A surface built from strands and loops poses an awkward chemical problem for a helical binder. Its exposed nonpolar side chains need covering, while any backbone or polar groups buried alongside them need partners to replace the water they lose. The target here was a bacterial multi-ubiquitin domain-containing protein, possibly a single domain of it, and the binder was an 89-residue minibinder. Every structure and every effect on binding came from a model's assessment of the predicted interface, and none was measured.

Target sequence: MTDTEDERREIAELKHDAAELERDIEELEELIDLEEQAKAGQKPKKAKKYRLRIDKEKKVVEVHQMTGTQILALVNKAPDKYLLSMKVHGAGFQPVAPDQVVVFHVDHVERFQTLALDPSEG

Starting binder sequence: SIEERLEWLRENLEYMRKMIRKLRRFIEAGKDKDVLMKRFLGLFKSYERQKKALDKLVSKSEEARELAKEFEEVKKEAEEVEKMLRAGQ

Predicted structure:
């Protein structure tokens, strides 16, 4: 019957469309280096992983956002002893509060720096 | 170095000064004061943390003592913004 043939074709098309959508979702960039993206003048993009520069260290994370406290923790620093600042592309450094959320695919972050509250600790 | 720490603190102070002045303009434009108060409190918390780091340097550097005067100027601007937020001005 023609209706049965049309139904089979329609189901096949829906399965194809669903597969296409799943593939598009899976085509996010694997890794973005925030400093390289910013210096290249590229707009922030979604990715599976991000490489952050914190002082002289580079850390890879599999999340799209982190608080200032979480960023400091990547380099084993506590917010009660360290300040965090970020350089935004096209601007200077600005403070990142411990509970402030930095969104890697929205904020145009170039790099992070830390500063000990007590200068003798570095 | 002390010079690098002072440059860090100066750059962050200038950012905070700009944001305090933006808050004042938003208050004058009649924006939602509850939202502005929350942003102000977060900004001032950052100011206090930066000031604490500067205070560790004032006994060691004339430049740090001069920067502390700039911090006090920004603090006064921030206190005026807080008064505006509380008074409904």

The starting design could not be placed on the target with confidence, and it served as the initial running best. Each round modified the running best and was compared with it. All swaps were in the binder.

Round 1 combined Trp8Leu in helix 1 with Arg49Tyr in helix 2, and the pair was predicted to be deleterious. One swap shrank an aromatic side chain and the other replaced a charge with a ring. Binding geometry was uncertain both before and after, so no contact accounted for the loss. Neither swap was kept.

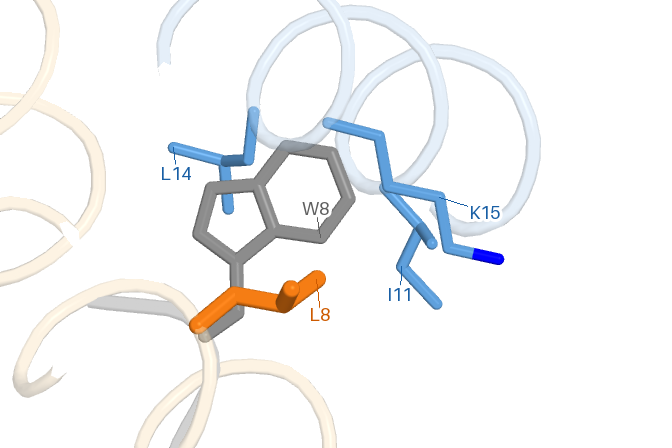
Trp8Leu near target Ile11, Leu14 and Lys15, with the old binder laid onto the new pose; in close-ups the old side chain is gray, the new one orange and target residues blue. Each close-up shows one of several predicted models, with close polar atoms joined by dashes; the text follows the consensus of the predictions, so the two can differ.

In round 2, Lys52Asp in helix 2 was predicted to be neutral. The swap reversed a charge, but Asp52 made no consistent contact with the target, and the running best stayed as it was.

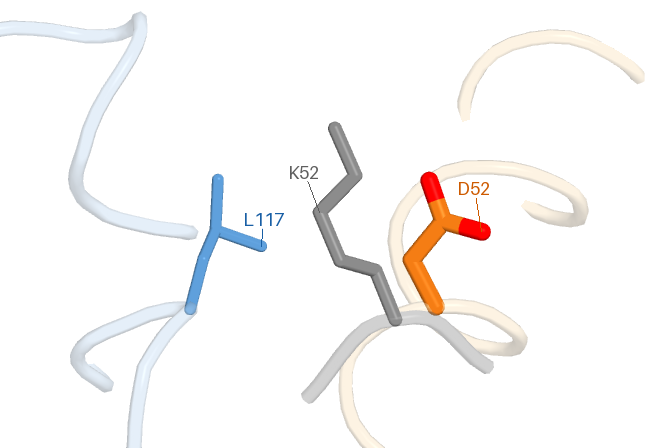
Lys52Asp shown with target Leu117.

Round 3 paired Glu11Tyr in helix 1 with Arg49Met, and the modelled interface deteriorated. Both swaps traded a charge for a more hydrophobic side chain. With no reliable placement to inspect, the loss could not be traced to either, and the pair was discarded.

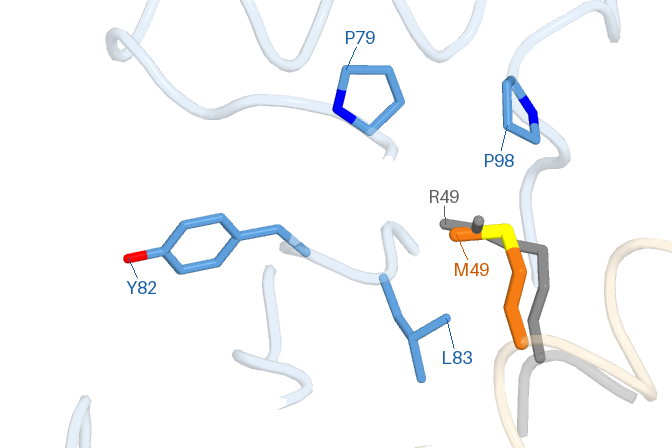
Arg49Met shown with target Pro79, Tyr82, Leu83 and Pro98.

Arg5Tyr, near the start of helix 1, was tested in round 4 and was predicted to be harmful. A flexible, positively charged hydrogen-bond donor gave way to a stiff ring. The binder's position remained unresolved, leaving the cause open, and Arg5 was retained.

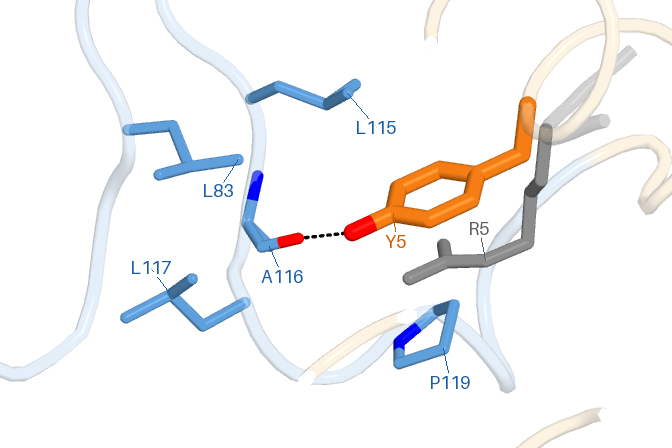
Arg5Tyr with target Leu83, Leu115, Ala116, Leu117 and Pro119, the old binder laid onto the new pose.

Round 5 tried Trp8Leu alone, which was predicted to be harmless but no help, and it was not adopted. There was still no dependable binding geometry. The result suggested that the loss in round 1 had come from Arg49Tyr or from the combination.

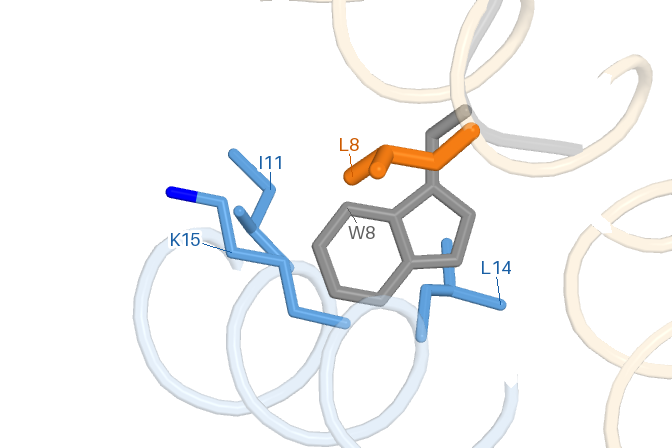
Trp8Leu with target Ile11, Leu14 and Lys15, the old binder laid onto the new pose.

For round 6, Arg5Lys was combined with Arg49Thr, and the effect was predicted to be deleterious. Lysine preserved the charge at position 5, while threonine put a short, branched side chain at position 49. The complex was again too uncertain to explain the result, and both arginines stayed.

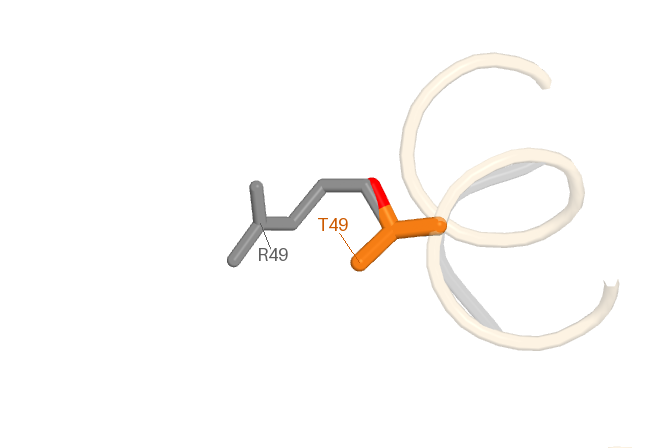
Arg49Thr, the old binder laid onto the new pose, with no target residue close enough to be drawn.

Round 7 introduced Trp8Phe together with Gly42Asn in helix 2, and the modelled interface improved greatly. The binder now took up a defined position, with Phe8 resting against target Leu83, Ser85, Gln113, Thr114 and Leu115. These strand residues offered leucine side chains and a broad surface suited to a flat ring. Asn42 had no persistent target contact, although replacing a flexible glycine may have steadied its helix. Neither swap could be credited separately, and both entered the running best.

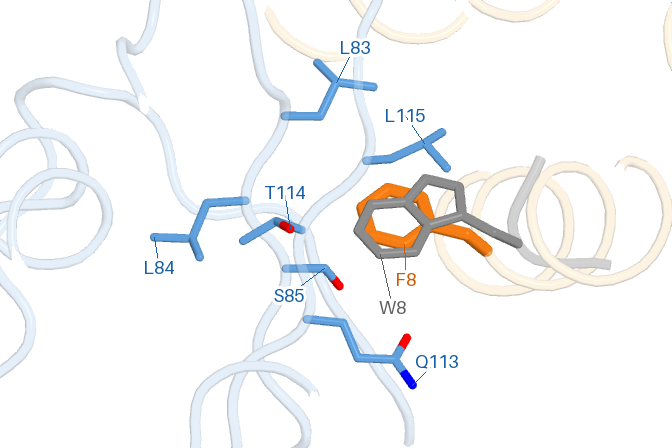
Trp8Phe shown with target Leu83, Leu84, Ser85, Gln113, Thr114 and Leu115.

In round 8, Arg49Met on its own was predicted to be beneficial and was carried forward. Arg49 had hydrogen-bonded to the backbone of target Pro79 and Tyr82 while lying against Leu83 and Pro98. Methionine gave up the hydrogen bonds but kept the nonpolar contacts, and elsewhere binder Met16 reached target Pro95 and binder Asn42 reached target Ala97. A flexible, uncharged chain plausibly let the helices settle better on this greasy patch. The same swap had been part of the losing pair in round 3, so its value apparently depended on the rest of the sequence.

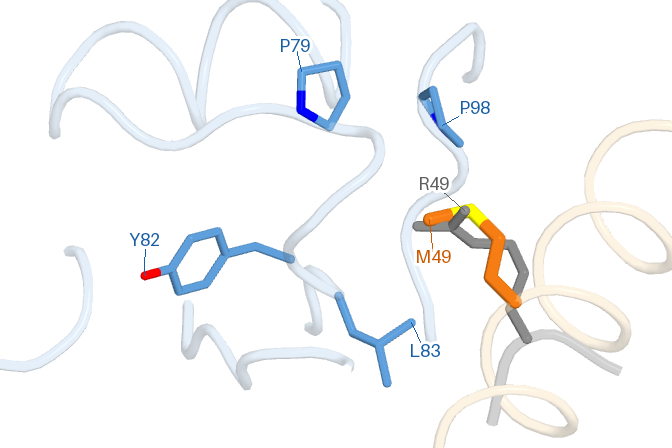
Arg49Met shown with target Pro79, Tyr82, Leu83 and Pro98.

Round 9 tested Lys60Met, farther along helix 2, and the modelled interface was essentially unchanged. Lys60 had only grazed target Pro119, and methionine found no lasting contact. The position seemed too peripheral for added hydrophobicity to matter, and lysine remained.

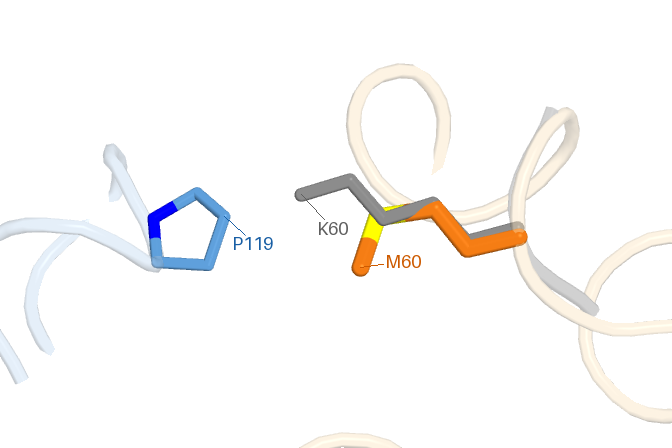
Lys60Met shown with target Pro119.

Phe8Trp and Met16Ile, both in helix 1, made up round 10 and together were predicted to be helpful. Trp8 covered the same target strand residues as Phe8, and Ile16 took over the contact with target Pro95. Binder Glu11 also gained a hydrogen bond to the backbone of target Phe93. A larger ring or a more rigid aliphatic side chain might have fitted more closely, but the two effects were not separated. Both swaps joined the running best. The return of tryptophan showed that the defined pose did not require phenylalanine, which hinted that Gly42Asn had contributed in round 7.

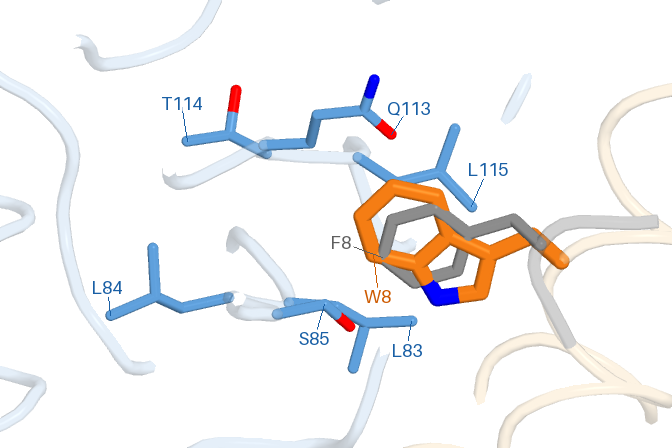
Phe8Trp shown with target Leu83, Leu84, Ser85, Gln113, Thr114 and Leu115.

Round 11 made the single swap Arg5Gln, which was predicted to be strongly deleterious and was rejected. Arg5 had lain along target Leu115 and Pro119 and hydrogen-bonded to the backbone of Ala116 and Leu117. With glutamine, the binder could no longer be placed reliably. Arginine probably suited this spot because its long stem covered nonpolar surface while its guanidinium group reached backbone carbonyls. The earlier losses with tyrosine and lysine were consistent with this reading, although lysine was never tested alone.

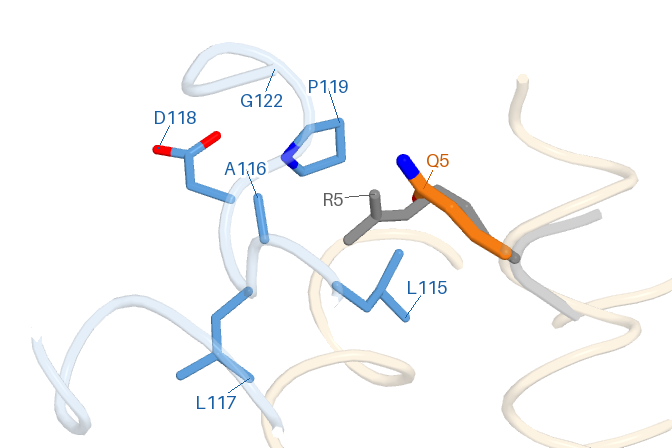
Arg5Gln shown with target Leu115, Ala116, Leu117, Asp118, Pro119 and Gly122.

In round 12, Arg5Gln was accompanied by Tyr15Ala in helix 1, and the modelled interface deteriorated sharply. Tyr15 had hydrogen-bonded to target Gln94 and packed against both Gln94 and Pro95, a dual role beyond the reach of alanine. The defined pose disappeared, but Arg5Gln alone had already done that, so the cost of removing the tyrosine was unknown. Neither swap was kept.

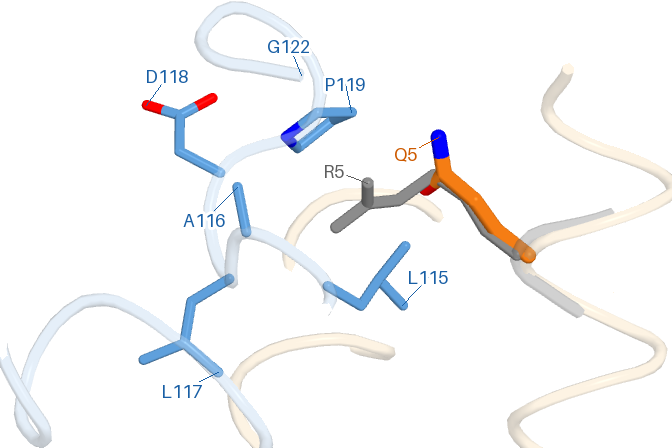
Arg5Gln with target Leu115, Ala116, Leu117, Asp118, Pro119 and Gly122, the variant laid onto the earlier design's pose.

Round 13 combined Leu9Pro in helix 1 with Lys56Met in helix 2, and the pair was predicted to be very harmful. Leu9 had just brushed target Leu83, whereas Lys56 had extended across target Leu117, Asp118 and Pro119. The variant had no trustworthy placement and was dropped. Proline could have distorted the helix beside Trp8, and methionine removed a positive charge near Asp118, so either swap might have been responsible.

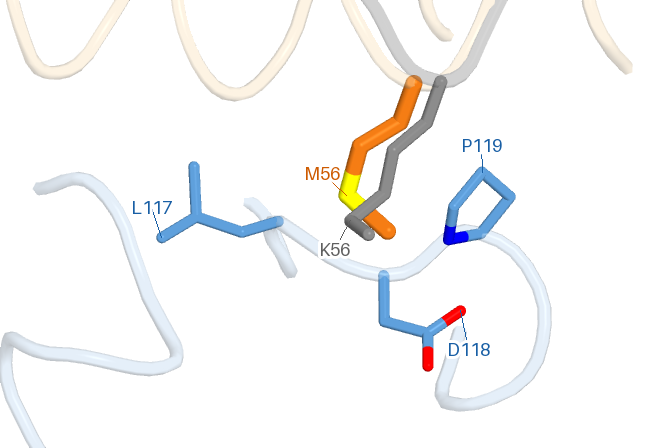
Lys56Met shown with target Leu117, Asp118 and Pro119.

The same positions were changed in round 14, by Leu9Val and Lys56Tyr, and a large deterioration of the modelled interface followed. The pose was again lost, this time without a proline. Both pairs had removed the lysine beside target Asp118, but both had also replaced leucine with a residue less suited to a helix. The two explanations could not be distinguished, and Leu9 and Lys56 were retained.

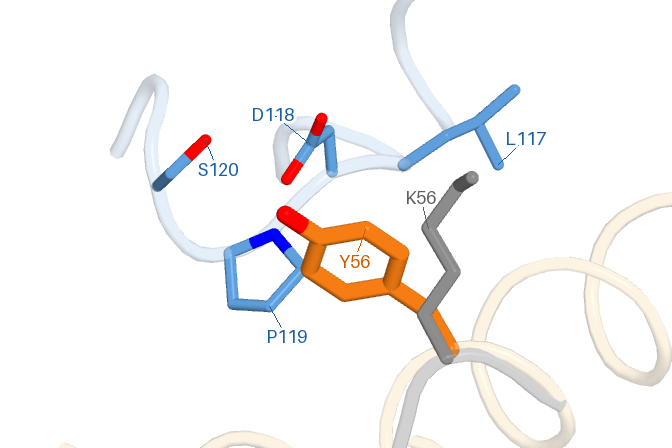
Lys56Tyr with target Leu117, Asp118, Pro119 and Ser120, the variant laid onto the earlier design's pose.

Round 15 brought Glu11Asn and Phe26Asp into helix 1, and the combination was predicted to be beneficial. Glu11 had packed against target Phe93 and hydrogen-bonded to its backbone, whereas Asn11 made no regular contact. Position 26 stayed clear of the target with either side chain, and binder Asn12 lost a hydrogen bond to target Ser85. The contacts therefore did not explain the gain, though they suggested that the link to Phe93 was dispensable. Both swaps were carried forward.

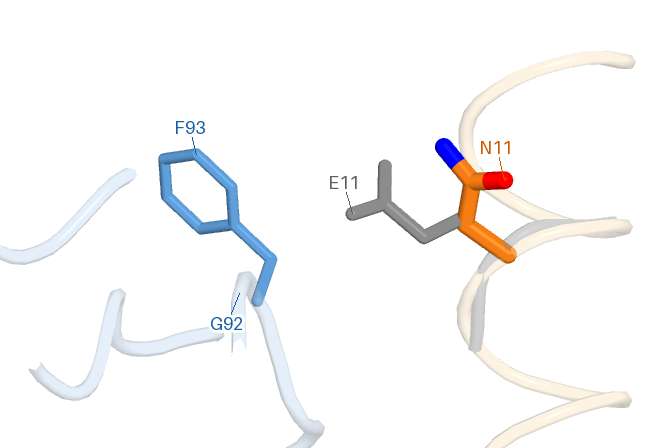
Glu11Asn shown with target Gly92 and Phe93.

In round 16, Arg5Gln was paired with Trp8Tyr, and the result was predicted to be strongly deleterious. Tyr8 kept the packing of tryptophan and added hydrogen bonds to the backbone of target Leu84 and Ser85, while binder Leu9 gained contact with target Leu115. Gln5, however, held only Leu115, losing Pro119 and the backbone bonds to Ala116 and Leu117. On helix 2, Asn42 separated from target Ala97 and Gln100, and Lys45 from target Pro98. Given round 11, the missing arginine was the likelier cause, and the new bonds evidently did not compensate. The running best was unchanged.

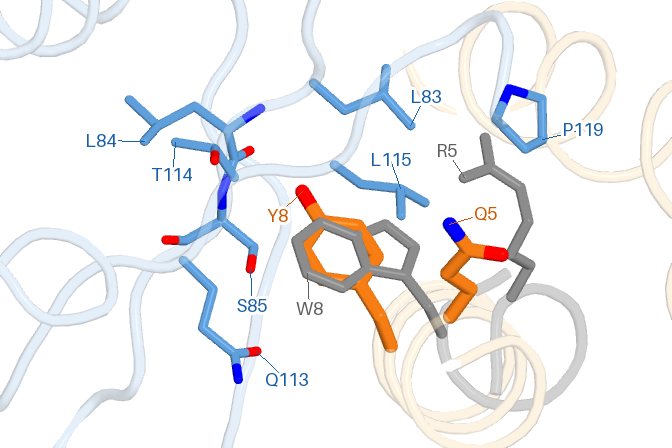
Trp8Tyr and Arg5Gln shown with target Leu83, Leu84, Ser85, Gln113, Thr114, Leu115 and Pro119.

Round 17 tested Glu7Lys with Met19Glu, both in helix 1, and the modelled interface improved. Neither position engaged the target consistently before or after, but binder Asn12 recovered its hydrogen bond to target Ser85. The benefit was presumably indirect, perhaps arising from altered charge interactions along the helix. Both swaps were kept.

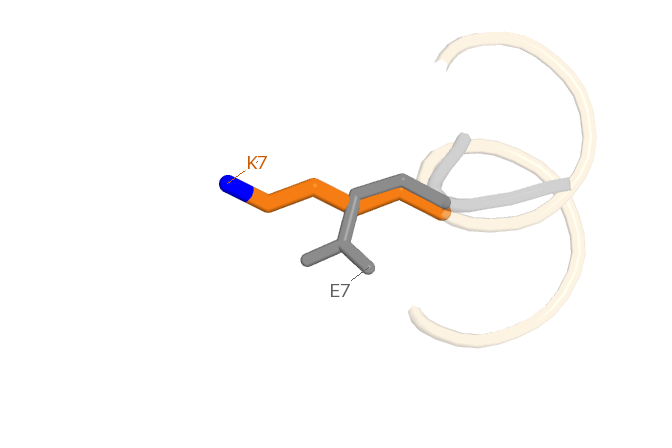
Glu7Lys, with no target residue close enough to be drawn.

That variant was the best design overall, with a confidently modelled interface and predicted binding far better than that of the start. It carried Glu7Lys, Glu11Asn, Met16Ile, Met19Glu, Phe26Asp, Gly42Asn and Arg49Met, with position 8 back at its original tryptophan.

Final binder sequence: SIEERLKWLRNNLEYIRKEIRKLRRDIEAGKDKDVLMKRFLNLFKSYEMQKKALDKLVSKSEEARELAKEFEEVKKEAEEVEKMLRAGQ

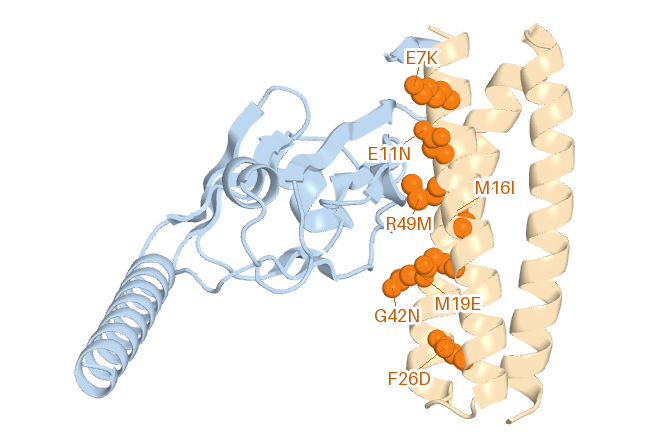
The whole final complex, with the target pale blue, the binder pale orange and side chains that differ from the start as orange spheres.

Taken together, the predictions favored a binder that covered the target's leucines and prolines and supplied polar partners beside them. On helix 1, the clearest requirement was arginine at position 5, reaching the target backbone at Ala116 and Leu117. Position 8 carried an aromatic ring over target Leu83 and Leu115, with both tryptophan and phenylalanine accommodated. Binder Asn12 and Tyr15 hydrogen-bonded to target Ser85 and Gln94, respectively, and joined the nonpolar Ile16 around target Pro95.

On helix 2, the predictions favored methionine over arginine at position 49, against target Leu83 and Pro98, once the binder had a defined pose. Binder Asn42, Lys45 and Ser46 lined the target surface between Pro95 and Gln100, Gln50 and Ala53 met target Leu83 and Leu117, and Lys56 lay beside target Asp118, although none of these was tested individually. The changes to avoid were replacing Arg5, altering Leu9 and Lys56 together, and returning to glycine at position 42 without testing its effect. Extra hydrophobicity at the rim brought no predicted gain, and extra hydrogen bonds were no guarantee of a better modelled interface.